# Tuning a minibinder against an ascorbate PTS EIIA protein

The target is the ascorbate-specific PTS system EIIA component from Lactobacillales.

Target sequence: MIKELLSLDNIQLGVDVDNWKEAIEVAAQPLLEKGVITRDYVNAMVESVIKFGAYIVIGPGLALAHARPEDGANELGLSITTLKTPVNFGSVDNDPVKIIFCLAAVDSHSHLDVMQAIVRLLYKPGRIEELSKSETKEELVSKLFNEE

Starting minibinder: SSTMVRIFKKFYKLFEENRELVREKLLKIGGDEEETKEIIDNFEELHEIDKKDGKELVKTLQKNTTMMYSMVLIIHVLIQIVAEQ

A model of the two together, with the target as the first chain:
């Protein structure tokens, strides 16, 4: 379950960035600082968007930043970052992005399970907007997992 | 023009060129024959939807978690295949 993966210090609220590259870099920081991922993993996420476009923007306002385990994932990890000012990744359909989930997985099965769980929690009308307004990390976690 | 439609069309072309490798990769990552068939069938269904109306493709991906997840997984696998070539 993704709740066990998500420590409060991997949650960043109201972050201010100028562009999508900085958004990915900031979203990766909690995992990078803990050694869950390497600098190469962060670079791979950015390069993949440059090469393949904004495929990581998987719903209105929502990006799921990830790369391959071989690019530099050392552990299973998850971070959540809400943006103070939403940013465009280049997805006409889903921009601007308000929330970024950064996922590190050591194998494709774990990656698949976490992505599926994230999608199920988030694919509801108004969900991304509600989560993006969270003022505390505890509020975001409460909304994400146990909301009324 | 929709960004998601352009991305899907690009990866569907790569999928057509690499069908057997995609199937092999899906089986290796822990899928069984039934799960692998479902993921591929969903990706093919998205192609049929896209041929009729790209706006319906976007709507389907926004509402159908199984379809979205199948597309994301196949894209992940295709990126691996391209990197190995």
């Amino acid at each position: 379950m993704i709740k066990e993966l998500l420590s409060l210090d991997n949650i960043q609220l109201g972050v201010d960035v100028d562009n999508w590259k900085e958004a990915i870099e900031v979203a990766a920081q909690p995992l990078l600082e803990k050694g869950v991922i390497t600098r190469d993993y962060v670079n791979a996420m950015v390069e993949s968007v440059i090469k393949f476009g904004a495929y990581i923007v998987i719903g209105p306002g929502l990006a799921l930043a990830h790369a391959r385990p071989e690019d530099g994932a050392n552990e299973l990890g998850l971070s959540i970052t809400t943006l103070k000012t939403p940013v465009n990744f280049g997805s006409v359909d889903n921009d601007p992005v308000k929330i970024i989930f950064c996922l590190a997985a050591v194998d494709s099965h774990s990656h698949l399970d976490v992505m599926q769980a994230i999608v199920r929690l988030l694919y509801k009308p108004g969900r991304i907007e509600e989560l993006s307004k969270s003022e505390t990390k505890e509020e975001l976690v409460s909304k994400l997992f146990n909301e009324e | 023009s929709s960004t998601m439609v352009r991305i899907f069309k690009k990866f569907y072309k790569l999928f057509e060129e690499n069908r057997e490798l995609v199937r092999e990769k899906l089986l290796k990552i822990g899928g069984d024959e039934e799960e692998t068939k479902e993921i591929i069938d969903n990706f093919e269904e998205l192609h049929e939807i896209d041929k009729k109306d790209g706006k319906e493709l976007v709507k389907t991906l926004q509402k159908n978690t199984t379809m979205m997840y199948s597309m994301v997984l196949i894209i992940h696998v295709l990126i691996q295949i391209v990197a190995e070539q």

All structures and binding changes here are computed predictions, and none has been checked by measurement.

## 1. H76→L

H76, in the binder's fourth helix, rests against target H111. Does H76→L make the binder less sticky? Yes, it is predicted to be less sticky, so histidine stays. The variant cannot be placed reliably, but this spot may prefer a polar ring to a branched hydrocarbon.

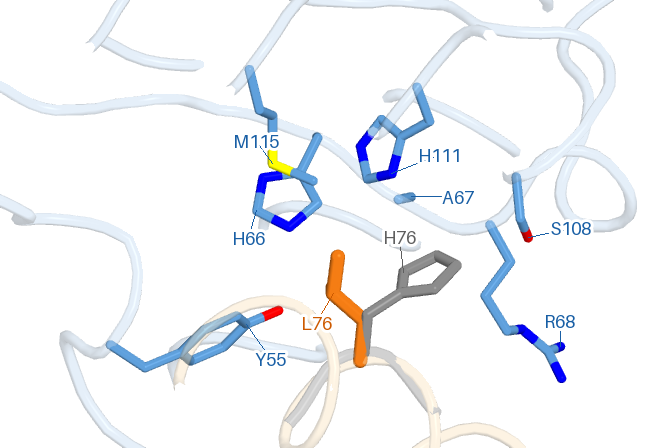
H76→L laid onto the earlier pose near target S108, H111 and M115, with the old side chain gray, the new one orange and target residues blue. In every panel, a dashed line is a polar contact in that particular model; the description keeps to bonds found in a majority of the models.

## 2. Q80→D

A turn further along, binder Q80 lies against target R68. What is the expected outcome of Q80→D? Probably much improved binding, and the substitution is carried forward. Aspartate keeps the contact and adds a salt bridge to R68, an attraction that seems to outweigh repulsion from nearby target E70.

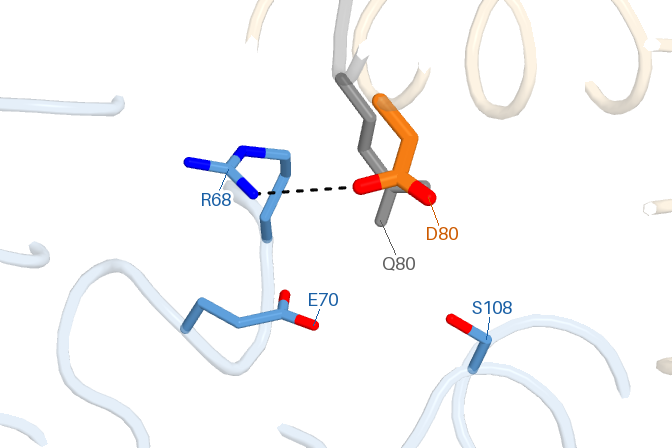
Q80→D beside target R68, E70 and S108.

## 3. F11→I

F11, in the binder's first helix, meets target F52. Does the F11→I variant bind more tightly than the best design so far? No, far less tightly, according to the prediction. No dependable pose emerges; a smaller, branched side chain probably cannot replace the contact between aromatic rings.

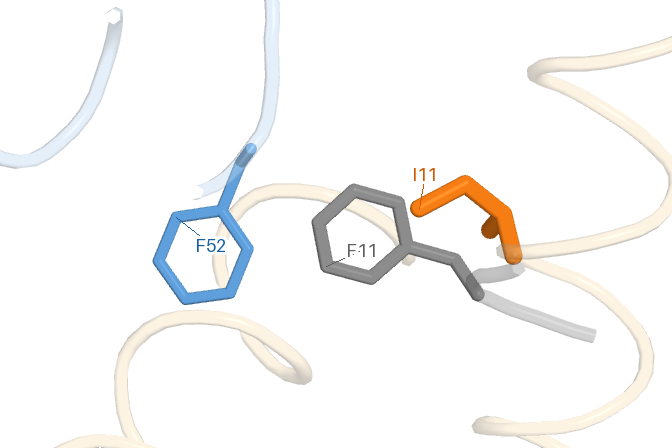
F11→I next to target F52.

## 4. F11→L

F11→L offers target F52 a different aliphatic shape in place of the ring. Does it damage the interface? Yes, predicted binding suffers badly, and the pose is again uncertain. Together, the two variants suggest that hydrophobicity alone is not enough here.

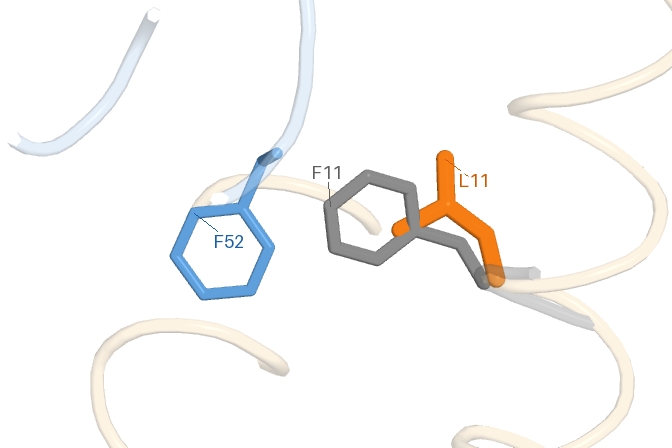
F11→L overlaid on the earlier pose beside target F52.

## 5. D80→Y

Binder D80 forms a salt bridge with target R68. Say we introduce D80→Y: gain, loss or no real change in binding? A large predicted loss. Tyrosine lies against target R68 and S108, and binder H76 picks up target M115, but this packing apparently cannot repay the lost charge pairing.

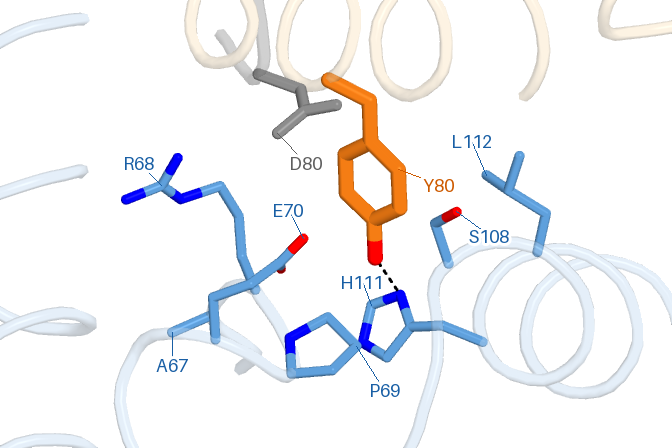
D80→Y among target R68, E70 and S108.

## 6. Y69→S

Y69, in the binder's fourth helix, contacts target Q116. Is the binder less sticky with Y69→S? No, it is modelled as about equally sticky, and tyrosine stays. Serine only grazes target Q116 and V119, while binder H76 gains contact with target M115. The large ring may contribute little overall.

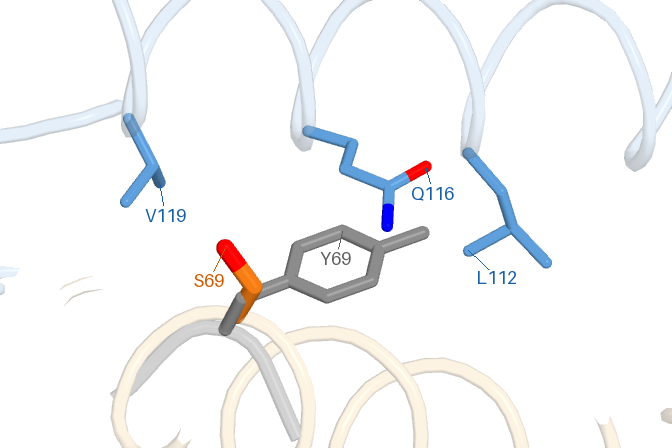
Y69→S near target L112, Q116 and V119.

## 7. S2→T

S2, in the binder's opening loop, hydrogen-bonds to target D93. What should we expect from S2→T? Probably diminished binding. Threonine keeps the bond and presses against D93, but binder Q62 loses its bond to that residue's backbone, and binder M68 leaves target I58. The extra methyl group may nudge the binder out of position.

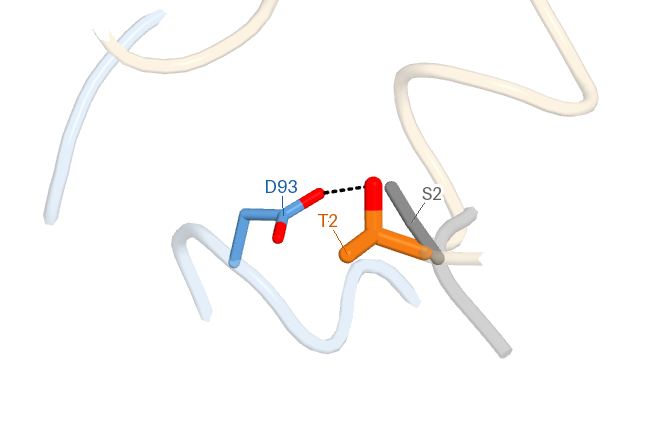
S2→T beside target D93.

## 8. S2→A

S2→A removes the hydroxyl from the serine that bonds to target D93. Does this variant bind more tightly than the best design so far? No, it is predicted to bind far less tightly, with no trustworthy pose. Since threonine costs less, the hydroxyl probably matters.

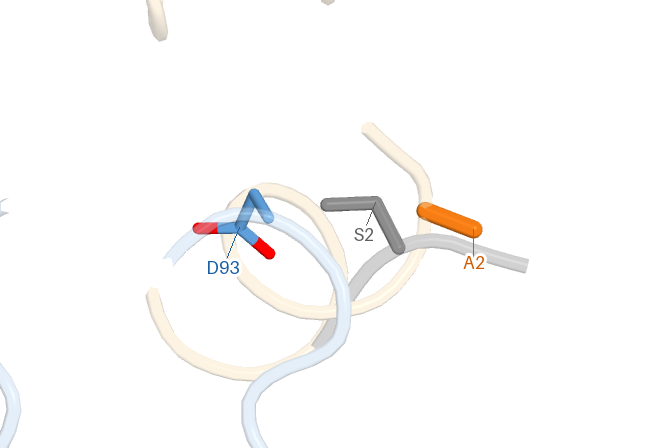
S2→A beside target D93.

## 9. I79→R

I79, in the binder's fourth helix, nestles against target F52 and Y55. Does I79→R harm the interface? Yes, computed binding suffers greatly. Arginine keeps both contacts and hydrogen-bonds to target S48, Y55 and H66, yet binder D80 loses its salt bridge to target R68. A long, positive side chain may disturb that neighbouring pair.

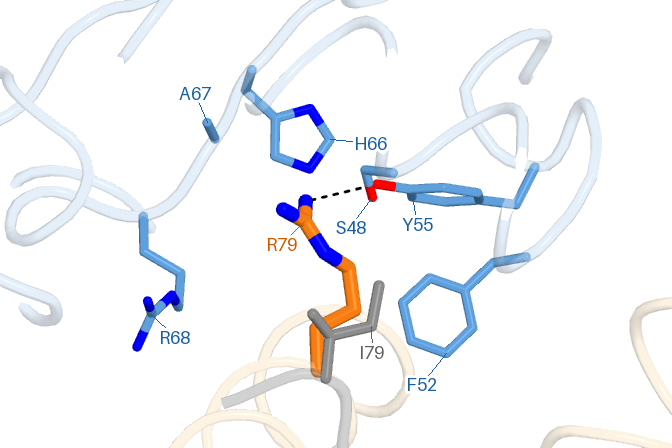
I79→R among target S48, F52, Y55, H66 and R68.

## 10. I7→M

I7, in the binder's first helix, sits against target A54 and Y55. Would I7→M bring a gain, a loss or no real change? A large loss in predicted binding. The variant's placement is unclear, but long, flexible methionine may fit less snugly than compact isoleucine.

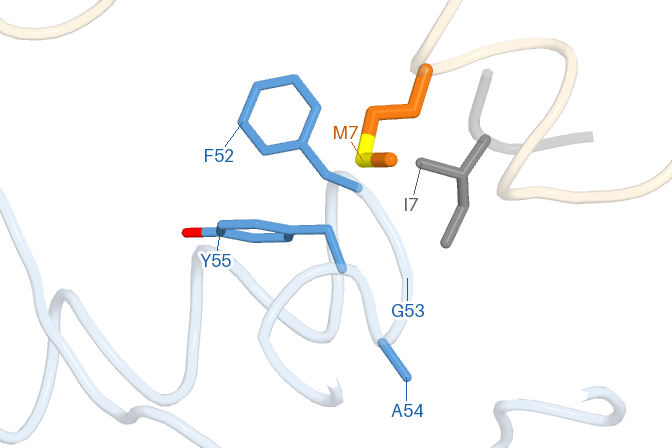
I7→M near target F52, G53, A54 and Y55.

## 11. T3→I

T3 begins the binder's first helix. It hydrogen-bonds to the target backbone at G90 and V92, touches S91, and bonds to D93 through its own backbone. Does T3→I make the binder less sticky? Yes, far less sticky in the prediction, with no convincing pose. Isoleucine is similarly branched but has no hydroxyl, so lost hydrogen bonds are a likely cause.

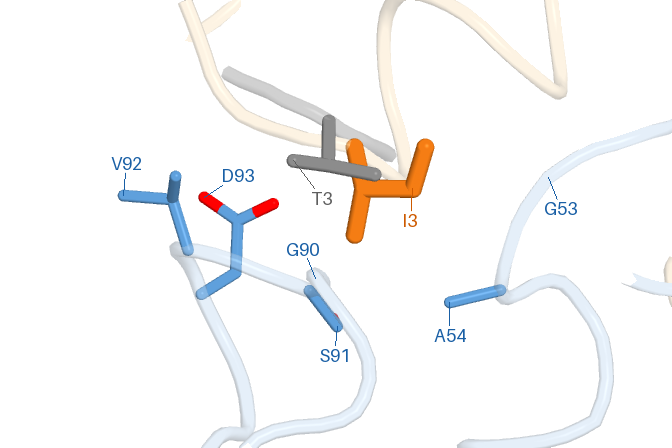
T3→I laid onto the earlier pose by target G90, S91, V92 and D93.

## 12. T65→N

T65, early in the binder's fourth helix, leans on target Y123. What is the expected outcome of T65→N? Probably weaker binding. Asparagine still touches Y123, but the distant salt bridge between binder D80 and target R68 disappears. That may account for the drop, though the local contacts do not show why it happens.

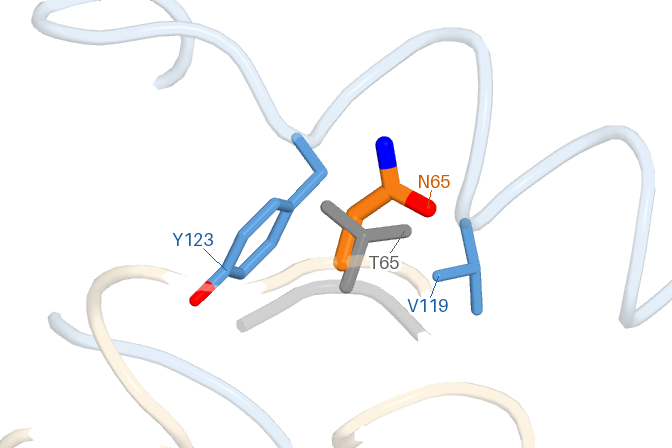
T65→N next to target V119 and Y123.

## 13. I79→F

I79→F puts a ring where the binder's isoleucine meets target F52 and Y55. Does it bind more tightly than the best design so far? No, modelled binding is far weaker, and the pose is unresolved. Phenylalanine and arginine are both larger than isoleucine, which suggests limited room.

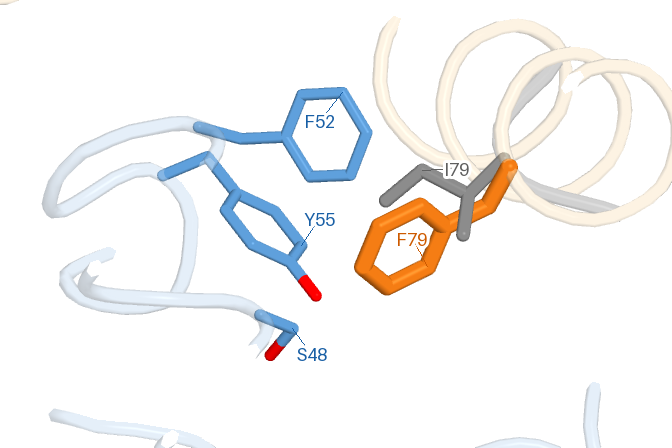
I79→F near target S48, F52 and Y55.

## 14. Y69→H

Y69→H gives the binder a smaller ring where tyrosine contacts target Q116. Does it damage the interface? Yes, predicted binding suffers severely. Histidine settles against target V119 instead. Lost bulk is an unlikely cause, because serine is tolerated, and the contacts leave the result unexplained.

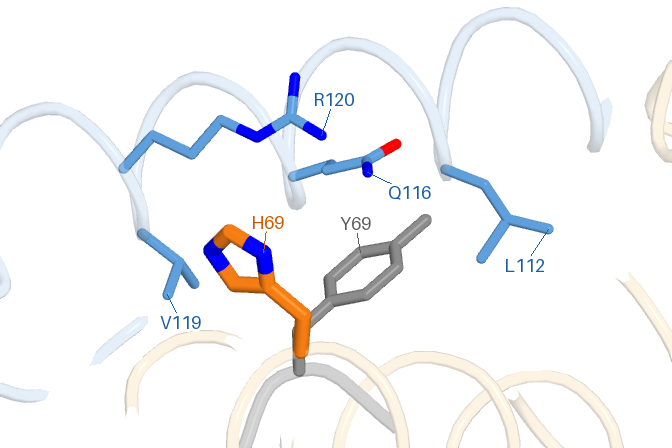
Y69→H among target L112, Q116, V119 and R120.

## 15. V72→L

V72, midway along the binder's fourth helix, touches target M115. Say we introduce V72→L: gain, loss or no real change? A large predicted gain, and it joins Q80→D in the best design so far. Leucine reaches both I58 and M115 on the target. Binder F11 also gains target Y55, and binder H76 now touches and hydrogen-bonds to target S108. The longer side chain probably fills a hydrophobic gap and helps seat the binder.

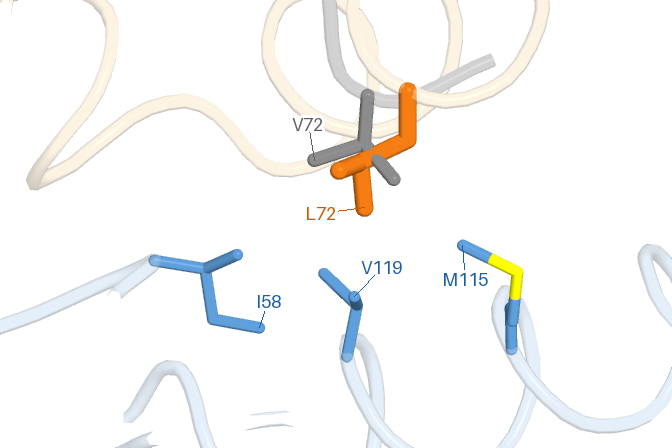
V72→L near target I58, M115 and V119.

## 16. G30→L

G30, in the binder's first helix, has no lasting contact with the target. Is the binder less sticky with G30→L? No, it is predicted to be about as sticky, and glycine stays. Leucine finds no steady partner either, which may explain the result, although binder I29 loses touch with target H109.

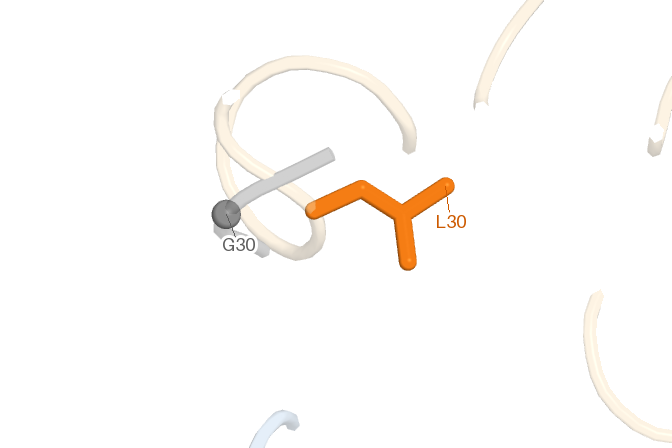
G30→L, with no target residue close enough to draw.

## 17. T65→P

Binder T65 now rests on target V119 and Y123. What should we expect from T65→P? Probably unchanged binding, so threonine is kept. Proline retains only the Y123 contact. It often disrupts helices, but may be tolerated this close to the start of one.

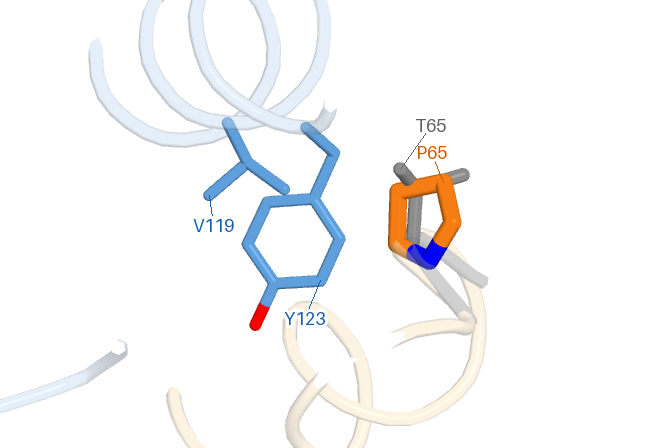
T65→P beside target V119 and Y123.

## 18. L73→A

L73, in the binder's fourth helix, lies against target L112. Does the L73→A variant bind more tightly than the best design so far? Yes, it is predicted to bind more tightly, and the substitution is kept. Alanine still reaches L112, so the smaller side chain may ease crowding without giving up the contact.

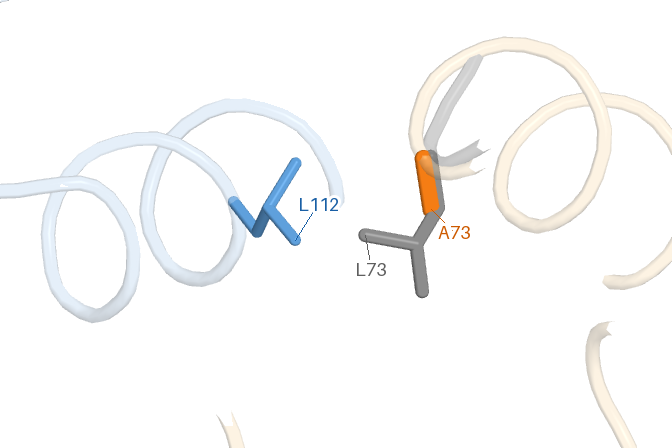
L73→A next to target L112.

## The final design

The best design overall carries V72→L + L73→A + Q80→D. It has a confidently modelled interface and is predicted to bind far better than the start.

Final sequence: SSTMVRIFKKFYKLFEENRELVREKLLKIGGDEEETKEIIDNFEELHEIDKKDGKELVKTLQKNTTMMYSMLAIIHVLIDIVAEQ

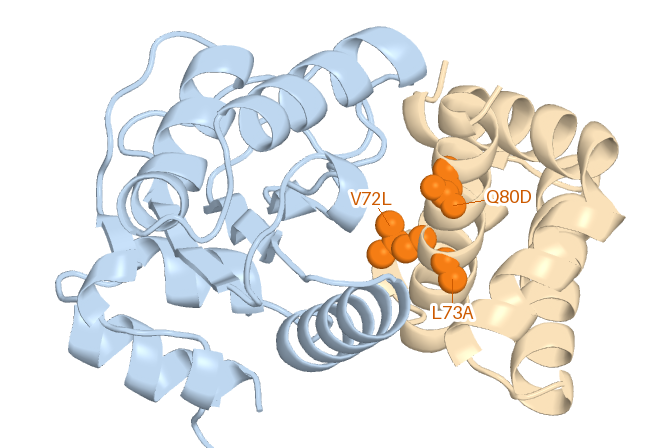
The final complex, with the target pale blue, the binder pale orange and the side chains of V72→L + L73→A + Q80→D as orange spheres.

## What this target wants from a binder

Along the binder's fourth helix, the predictions favor hydrophobic side chains of well-matched size: leucine at 72 against target I58 and M115, alanine at 73 against L112, and isoleucine at 79 against F52 and Y55. They also favor histidine at 76, near target S108 and H111, and aspartate at 80 to pair with target R68.

At the binder's other end, they favor small hydroxyl-bearing residues, S2 and T3, for bonding to the target loop from G90 to D93. Binder position 7 does better with isoleucine against target A54 and Y55, and position 11 with an aromatic ring against target F52.

The changes to avoid, by these predictions, are removing those hydroxyls or that ring, making position 76 aliphatic, enlarging position 79 and giving up the salt bridge. Binder positions 65 and 69 tolerate proline and serine respectively, but not asparagine and histidine, so one harmless substitution does not make a position free to vary.